Tuning a minibinder against a nuclear transport factor 2 family protein

A binder for this site has to satisfy two kinds of chemistry at once. The target, a nuclear transport factor 2 family protein from Bacillaceae, presents acidic strands and loops dotted with arginines, beside a helix bearing aromatic and small polar side chains. Charged groups need partners to replace the water they lose, while nonpolar surfaces need a close fit.

Target sequence: MKRIFVVILFFMLAGCGADPDQFTVVEGTEAEEVEEFVKKYKQKMVEAFNTGDFNELEAYLITNNSFYHSLRRYISDSHSEGTTKVLNDFIVETVYKDEIDEYHVDVKESVTLIEYGQEKIVERDVRFEVIRGGTGTLRIVTIRQRK

Starting minibinder, 75 residues: MNIFIKIRIISDYEIFKIKFNKYKDDDIKYEAGYAIRRKLLRYKKNYPEFEDFIDMLLFDLEKYMLPYMYKKLLL

Folding the sequences together gives this model.
């Protein structure tokens, strides 16, 4: 009885503590493949944003995850409002791989948004999270703002 | 049999849900969901016998995360 309580209490105390992510820099052909993938994604996303046509983005995404639905809604709403976008710059800084085999791609990007006839330049430091599925195909998991 | 690991996974996810519902800041809610996602993926890699169970939890997690992802998309 006392040993059971100690085990249960230990598991409860060890609960929501986050394990640190372990990132390793990826180099060579593997890094080039992932870099090209996120660059191509961004080109297609800007095209979809400007046309309202989500179809070509589907190959880059995990169907029905929260990112997928959020992106679909963002593109649909922005297109309905007449907002357009120009990609000014997209600089891949570093490709990492973590302990669960996901890629993290640090990017500096610059976009001009055209809303209601006005231009606004947005510059952001972002991190793309990318997985490789069982078929070897890369997919965007999510995008996070750095800092 | 790794029943204690399954109990730990369940406990971690239930604690996440309790915390998530208490948080009021959208960014804090998003980061909590992101943290538990990564923890569940580590469990899946380390304990593949629980893959189907963990995939069910990951699917449930996406429902919590959906309202908070929209603001995190790049413009």

All structures and binding outcomes here are computed, with none measured in the laboratory. Each round alters the reference, meaning the best design so far. Residues belong to the binder unless marked as the target's.

Round 1 tests p.Ala35Arg + p.Leu74Lys. Ala35, in helix 2, has no stable partner, while the backbone of Leu74, in helix 3, hydrogen bonds to target Tyr74. The predicted hold on the target tightens, and this variant becomes the reference. Arg35 makes no lasting contact, Lys74 only grazes target Tyr74, and Arg37 loses its salt bridge to target Glu129, so the contacts do not explain the gain.

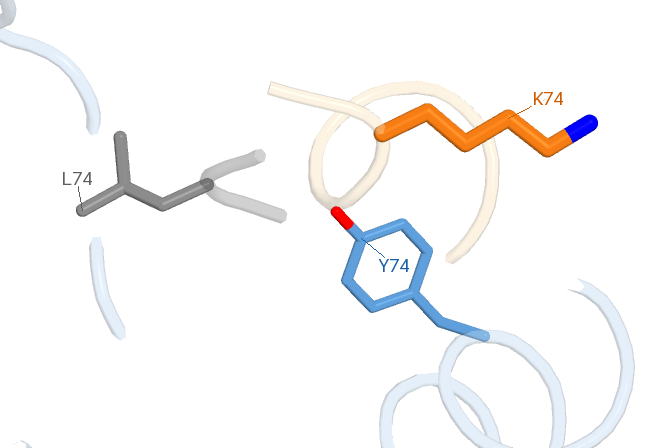
Close-up of p.Leu74Lys by target Tyr74, with the old binder overlaid on the new pose, the old side chain gray, the new orange and the target blue. These views use one predicted model apiece and draw its polar contacts as dashes; a bond that most other predictions lack is treated as absent in the text.

Round 2 tries p.Leu66Ile in helix 3, where leucine rests against target Ser66. The variant likely ranks alongside the reference, which stays. Ile66 adds contact with target His69 and a backbone hydrogen bond to target Ser70, while Arg35 nears the like-charged target Arg144. These effects may offset each other.

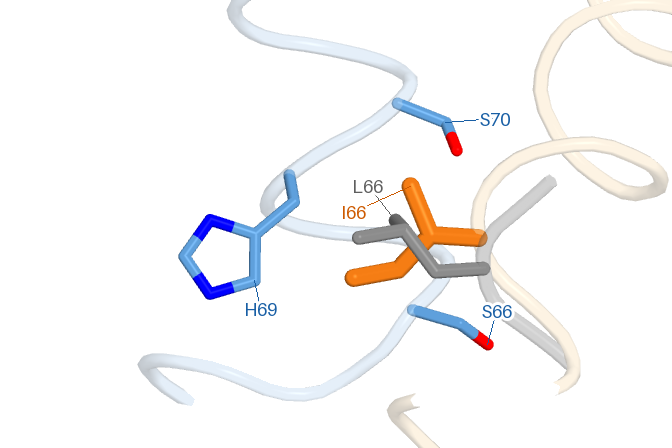
The change p.Leu66Ile with target Ser66, His69 and Ser70.

Round 3 makes p.Tyr34Gln + p.Arg37Tyr in helix 2. Tyr34 hydrogen bonds to target Glu129 and lies against target Arg144, and Arg37 forms a salt bridge with target Glu102. The pair is predicted to be highly detrimental to binding and is dropped. No reliable pose emerges, so the new contacts are unknown. Losing the ring at 34, the charge at 37 or both could be responsible.

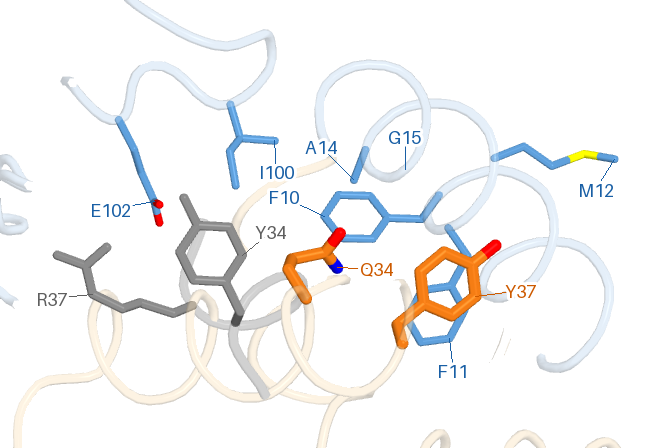
The changes p.Tyr34Gln + p.Arg37Tyr with target residues including Phe11, Ile100 and Glu102.

Round 4 introduces p.Lys63Met at a helix 3 position with no settled target contact. In the prediction, this binder performs like the reference and is not kept. Met63 also finds no partner, which probably explains the indifference.

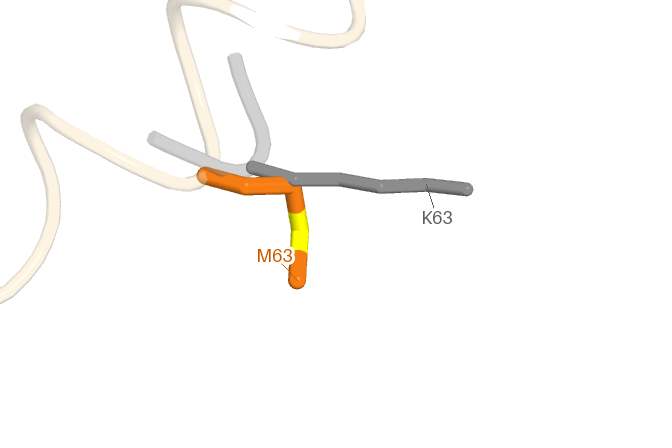
The change p.Lys63Met, with no target residue near enough to draw.

Round 5 combines p.Arg37Tyr + p.Arg42Leu in helix 2. Arg37 pairs with target Glu102, while Arg42 bridges to target Asp19 and Glu99 and touches target Ile100. The modelled hold loosens sharply, and the reference stands. Tyr37 now meets target Val141, and Leu42 meets target Ala18 and Ile100. Nonpolar contact seems a poor substitute for charge pairing here, though neither change is tested alone.

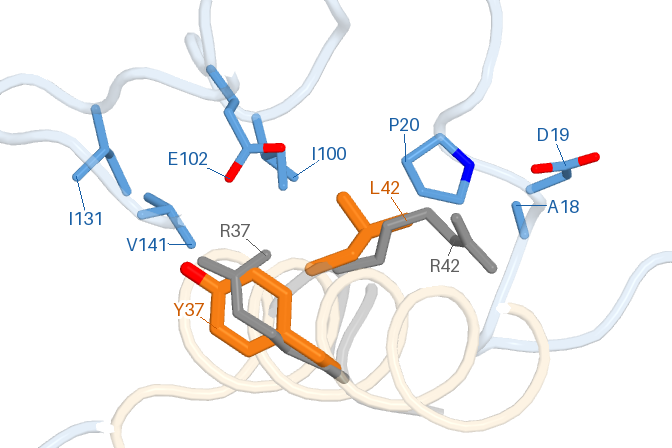
The changes p.Arg37Tyr + p.Arg42Leu with target Ala18, Asp19, Ile100, Glu102 and Val141.

Round 6 tests p.Tyr64Lys + p.Leu75Gln. Tyr64, in helix 3, has no stable partner, and Leu75, in the terminal loop, leans on target Arg124 and makes a backbone hydrogen bond to it. The variant likely ranks far above the reference and replaces it. Lys64 stays unengaged, and Gln75 keeps only the backbone bond. Elsewhere, Leu66 gains contact with target His69 and Ser70, and Lys74 with target Tyr74. Helix 3 may seat better, through either change or both.

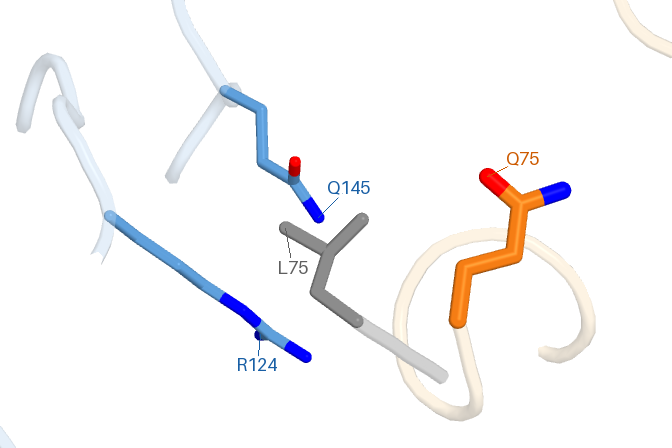
The change p.Leu75Gln with target Arg124 and Gln145.

Round 7 makes p.Glu62Gln + p.Leu66Phe in helix 3. Glu62 touches target Asn65 and hydrogen bonds to the backbone and side chain of target Ser66, while Leu66 lies against target Ser66 and His69. The pair is predicted to harm binding greatly and is dropped. Gln62 loses those hydrogen bonds, and Phe66 rests on target His69 and Ser70. Both let go of target Ser66, a plausible cause.

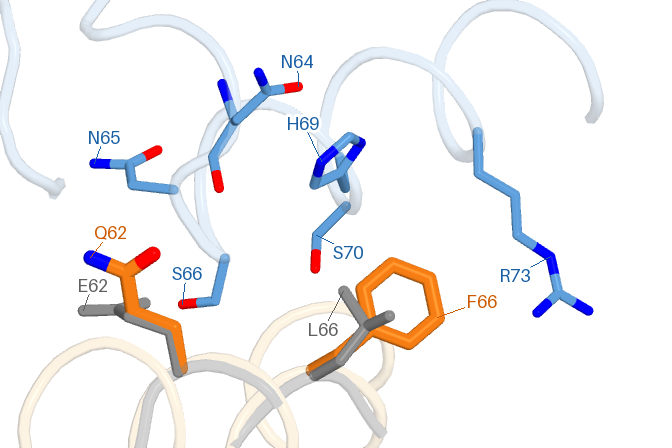
The changes p.Glu62Gln + p.Leu66Phe with target Asn65, Ser66, His69 and Ser70.

Round 8 tries p.Arg8Gln + p.Met65Arg. Arg8, in helix 1, has no lasting target contact, and Met65, in helix 3, just brushes target Ser66. This binder is computed to underperform the reference and is set aside. Gln8 is equally detached and Arg65 brushes the same serine, leaving the decline unexplained.

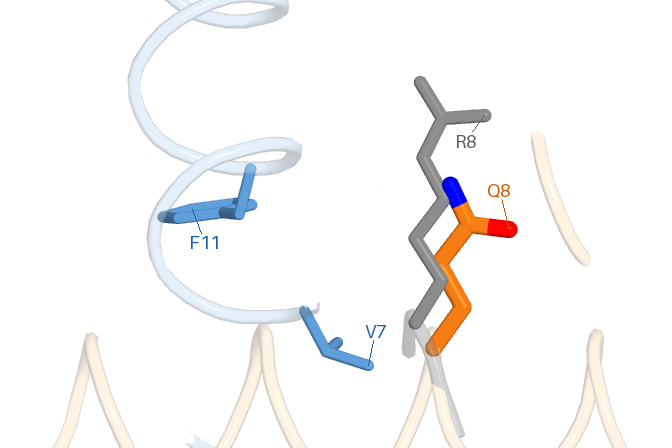
The change p.Arg8Gln with target Val7 and Phe11.

Round 9 introduces p.Tyr34Arg + p.Arg35Ala. Tyr34 sits against target Glu129 and Arg144, hydrogen bonding to the former. Arg35 by now pairs with target Asp21, though it lies near target Arg144. The predicted hold becomes much looser, so the reference stays. Arg34 bridges to target Glu129 and Ala35 has no partner, while the pose shifts and Arg38 loses its salt bridges to target Asp21 and Glu102. A new ion pair apparently cannot repay the disruption around it.

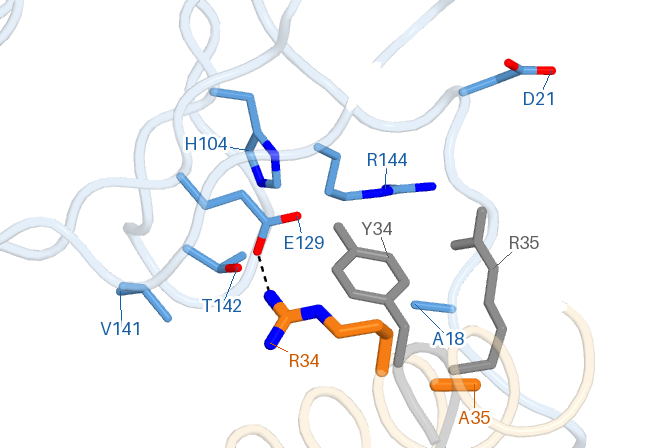
The changes p.Tyr34Arg + p.Arg35Ala with target Asp21, Glu129 and Arg144.

Round 10 tests p.Glu31Gln in helix 2, where glutamate forms a salt bridge with target Arg144. The variant likely ranks far below the reference and is dropped. Gln31 still hydrogen bonds to that arginine, while among other shifts Arg38 loses its bridge to target Glu99. Because glutamine is nearly the same shape as glutamate but neutral, the negative charge is probably what matters.

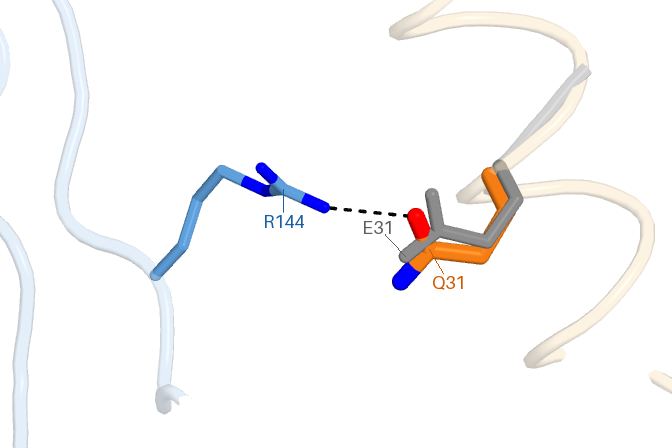
The change p.Glu31Gln with target Arg144.

Round 11 makes p.Arg8Leu, replacing the unengaged helix 1 arginine. The change is predicted to be neutral for binding and is not kept. Leu8 has no stable contact either. This tolerance hints that p.Met65Arg caused the loss in round 8, although leucine and glutamine need not behave alike.

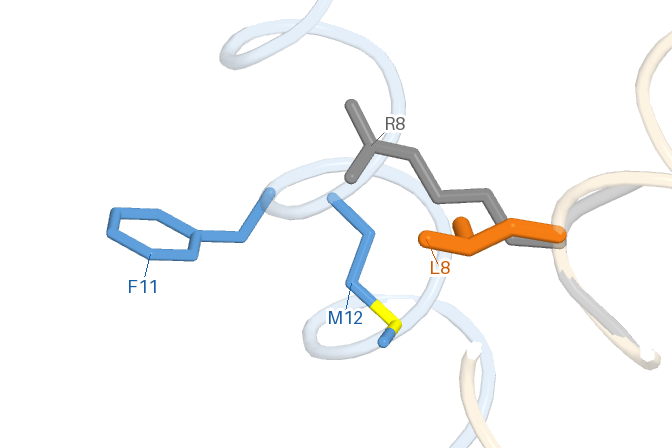
The change p.Arg8Leu with target Phe11 and Met12.

Round 12 applies p.Leu66Ile to the present reference, in which Leu66 touches target Ser66 and His69 and makes a backbone hydrogen bond to target Ser70. This binder is expected to outperform the reference and takes its place. Ile66 has the same partners, so the contacts offer no explanation. Since this change is neutral in round 2, its value may depend on the changes adopted in round 6.

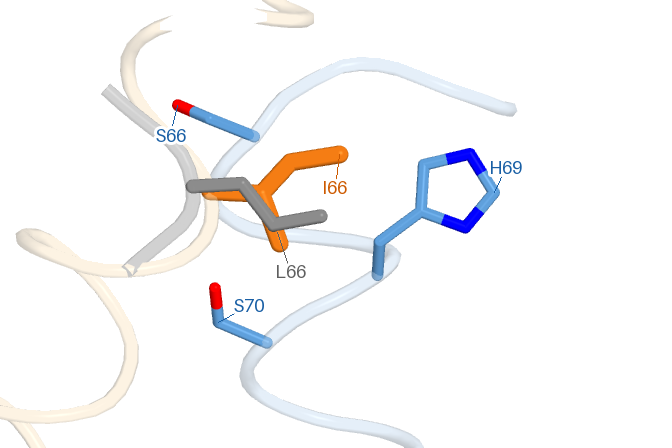
The change p.Leu66Ile beside target Ser66, His69 and Ser70.

Round 13 combines p.Ile66Val + p.Tyr70Lys in helix 3. Ile66 rests on target Ser66 and His69, while Tyr70 lies along target Ser70, Arg73 and Tyr74 and hydrogen bonds to target Asp77. The computed hold slackens greatly, and the reference stands. Val66 reaches only target Ser66, and Lys70 gives up the tyrosine's contacts while placing a positive charge near target Arg73. Lost packing and repulsion may both contribute.

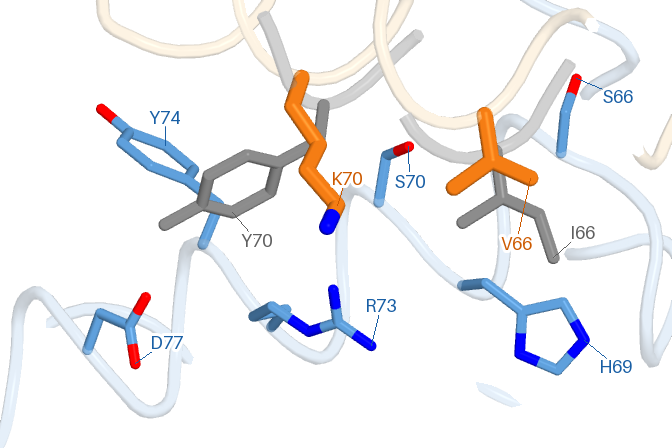
The changes p.Ile66Val + p.Tyr70Lys with target Ser66, His69, Arg73, Tyr74 and Asp77.

Round 14 tries p.Arg38Met in helix 2. Arg38 touches target Ile100 and forms salt bridges with target Asp21, Asp98, Glu99 and Glu102. The variant likely ranks far beneath the reference and is discarded. Met38 merely skims target Asp98, Ile100 and Glu102. Methionine is long and flexible but uncharged, which suggests that this acidic cluster needs a positive partner.

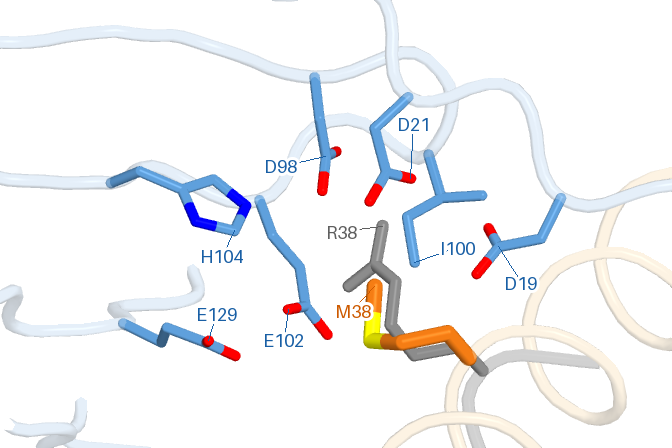
The change p.Arg38Met with target Asp21, Asp98, Ile100 and Glu102.

Round 15 tests p.Tyr30Phe + p.Tyr70Asp. Tyr30, in helix 2, grazes target Thr142 and Arg144, and Tyr70 engages target Ser70, Arg73, Tyr74 and Asp77. The pair is predicted to be strongly detrimental and is dropped. Phe30 remains peripheral, while Asp70 hydrogen bonds to target Ser70 and bridges to target Arg73 but loses target Tyr74 and Asp77. The missing ring at 70 is the likelier cause, though it is not isolated.

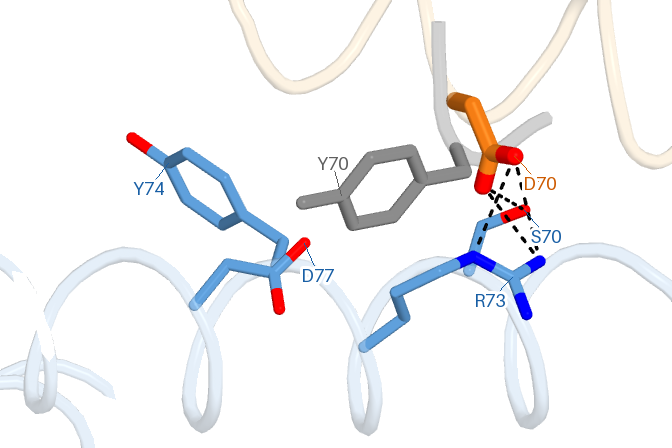
The change p.Tyr70Asp with target Ser70, Arg73, Tyr74 and Asp77.

Round 16 makes p.Arg38Gln + p.Ile66Asp. Arg38 occupies the target's acidic cluster, and Ile66 contacts target Ser66, His69 and Ser70. This binder is predicted to underperform the reference by a wide margin and is not kept. Gln38 forms no salt bridges, and Asp66 loses target His69. The result fits the need for charge inferred in round 14, though Asp66 may add its own penalty.

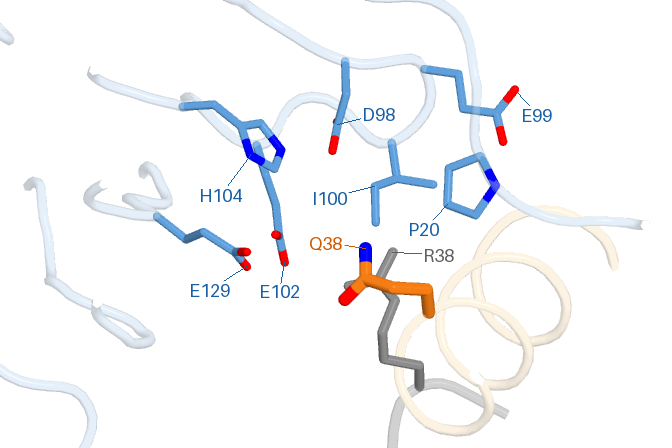
The change p.Arg38Gln with target Asp98, Glu99, Ile100, Glu102 and Glu129.

The best design overall is the reference from round 12, carrying p.Ala35Arg + p.Tyr64Lys + p.Leu66Ile + p.Leu74Lys + p.Leu75Gln. It is predicted to bind far better than the start, and its interface is modelled with confidence.

Final sequence: MNIFIKIRIISDYEIFKIKFNKYKDDDIKYEAGYRIRRKLLRYKKNYPEFEDFIDMLLFDLEKKMIPYMYKKLKQ

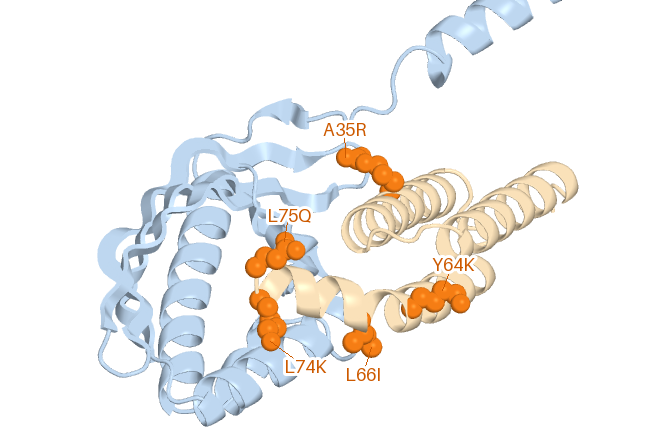
The whole final complex, with the target pale blue, the binder pale orange and side chains that differ from the start as orange spheres.

On helix 2, the predictions favor complementary charge. The clearest cases, each tested alone, are Arg38 in the target's acidic cluster and Glu31 opposite target Arg144. Paired changes also support keeping the aromatic Tyr34 and the arginines at 35, 37 and 42. On helix 3, the predictions favor hydrogen bonding and close packing: Glu62 at target Ser66, isoleucine or else leucine at 66, and Tyr70 along the target helix, with the evidence for 62 and 70 coming only from pairs. The nonpolar Leu41, Met69 and Leu73 and the positive Lys45 also line the modelled interface but are untested.

The predictions argue against neutralizing the paired charges of helix 2 or exchanging the tyrosines at 34 and 70 for charged residues, even when a new salt bridge forms. Positions 8 and 63 tolerate the nonpolar residues tried, and the favored design has polar side chains at 64, 74 and 75.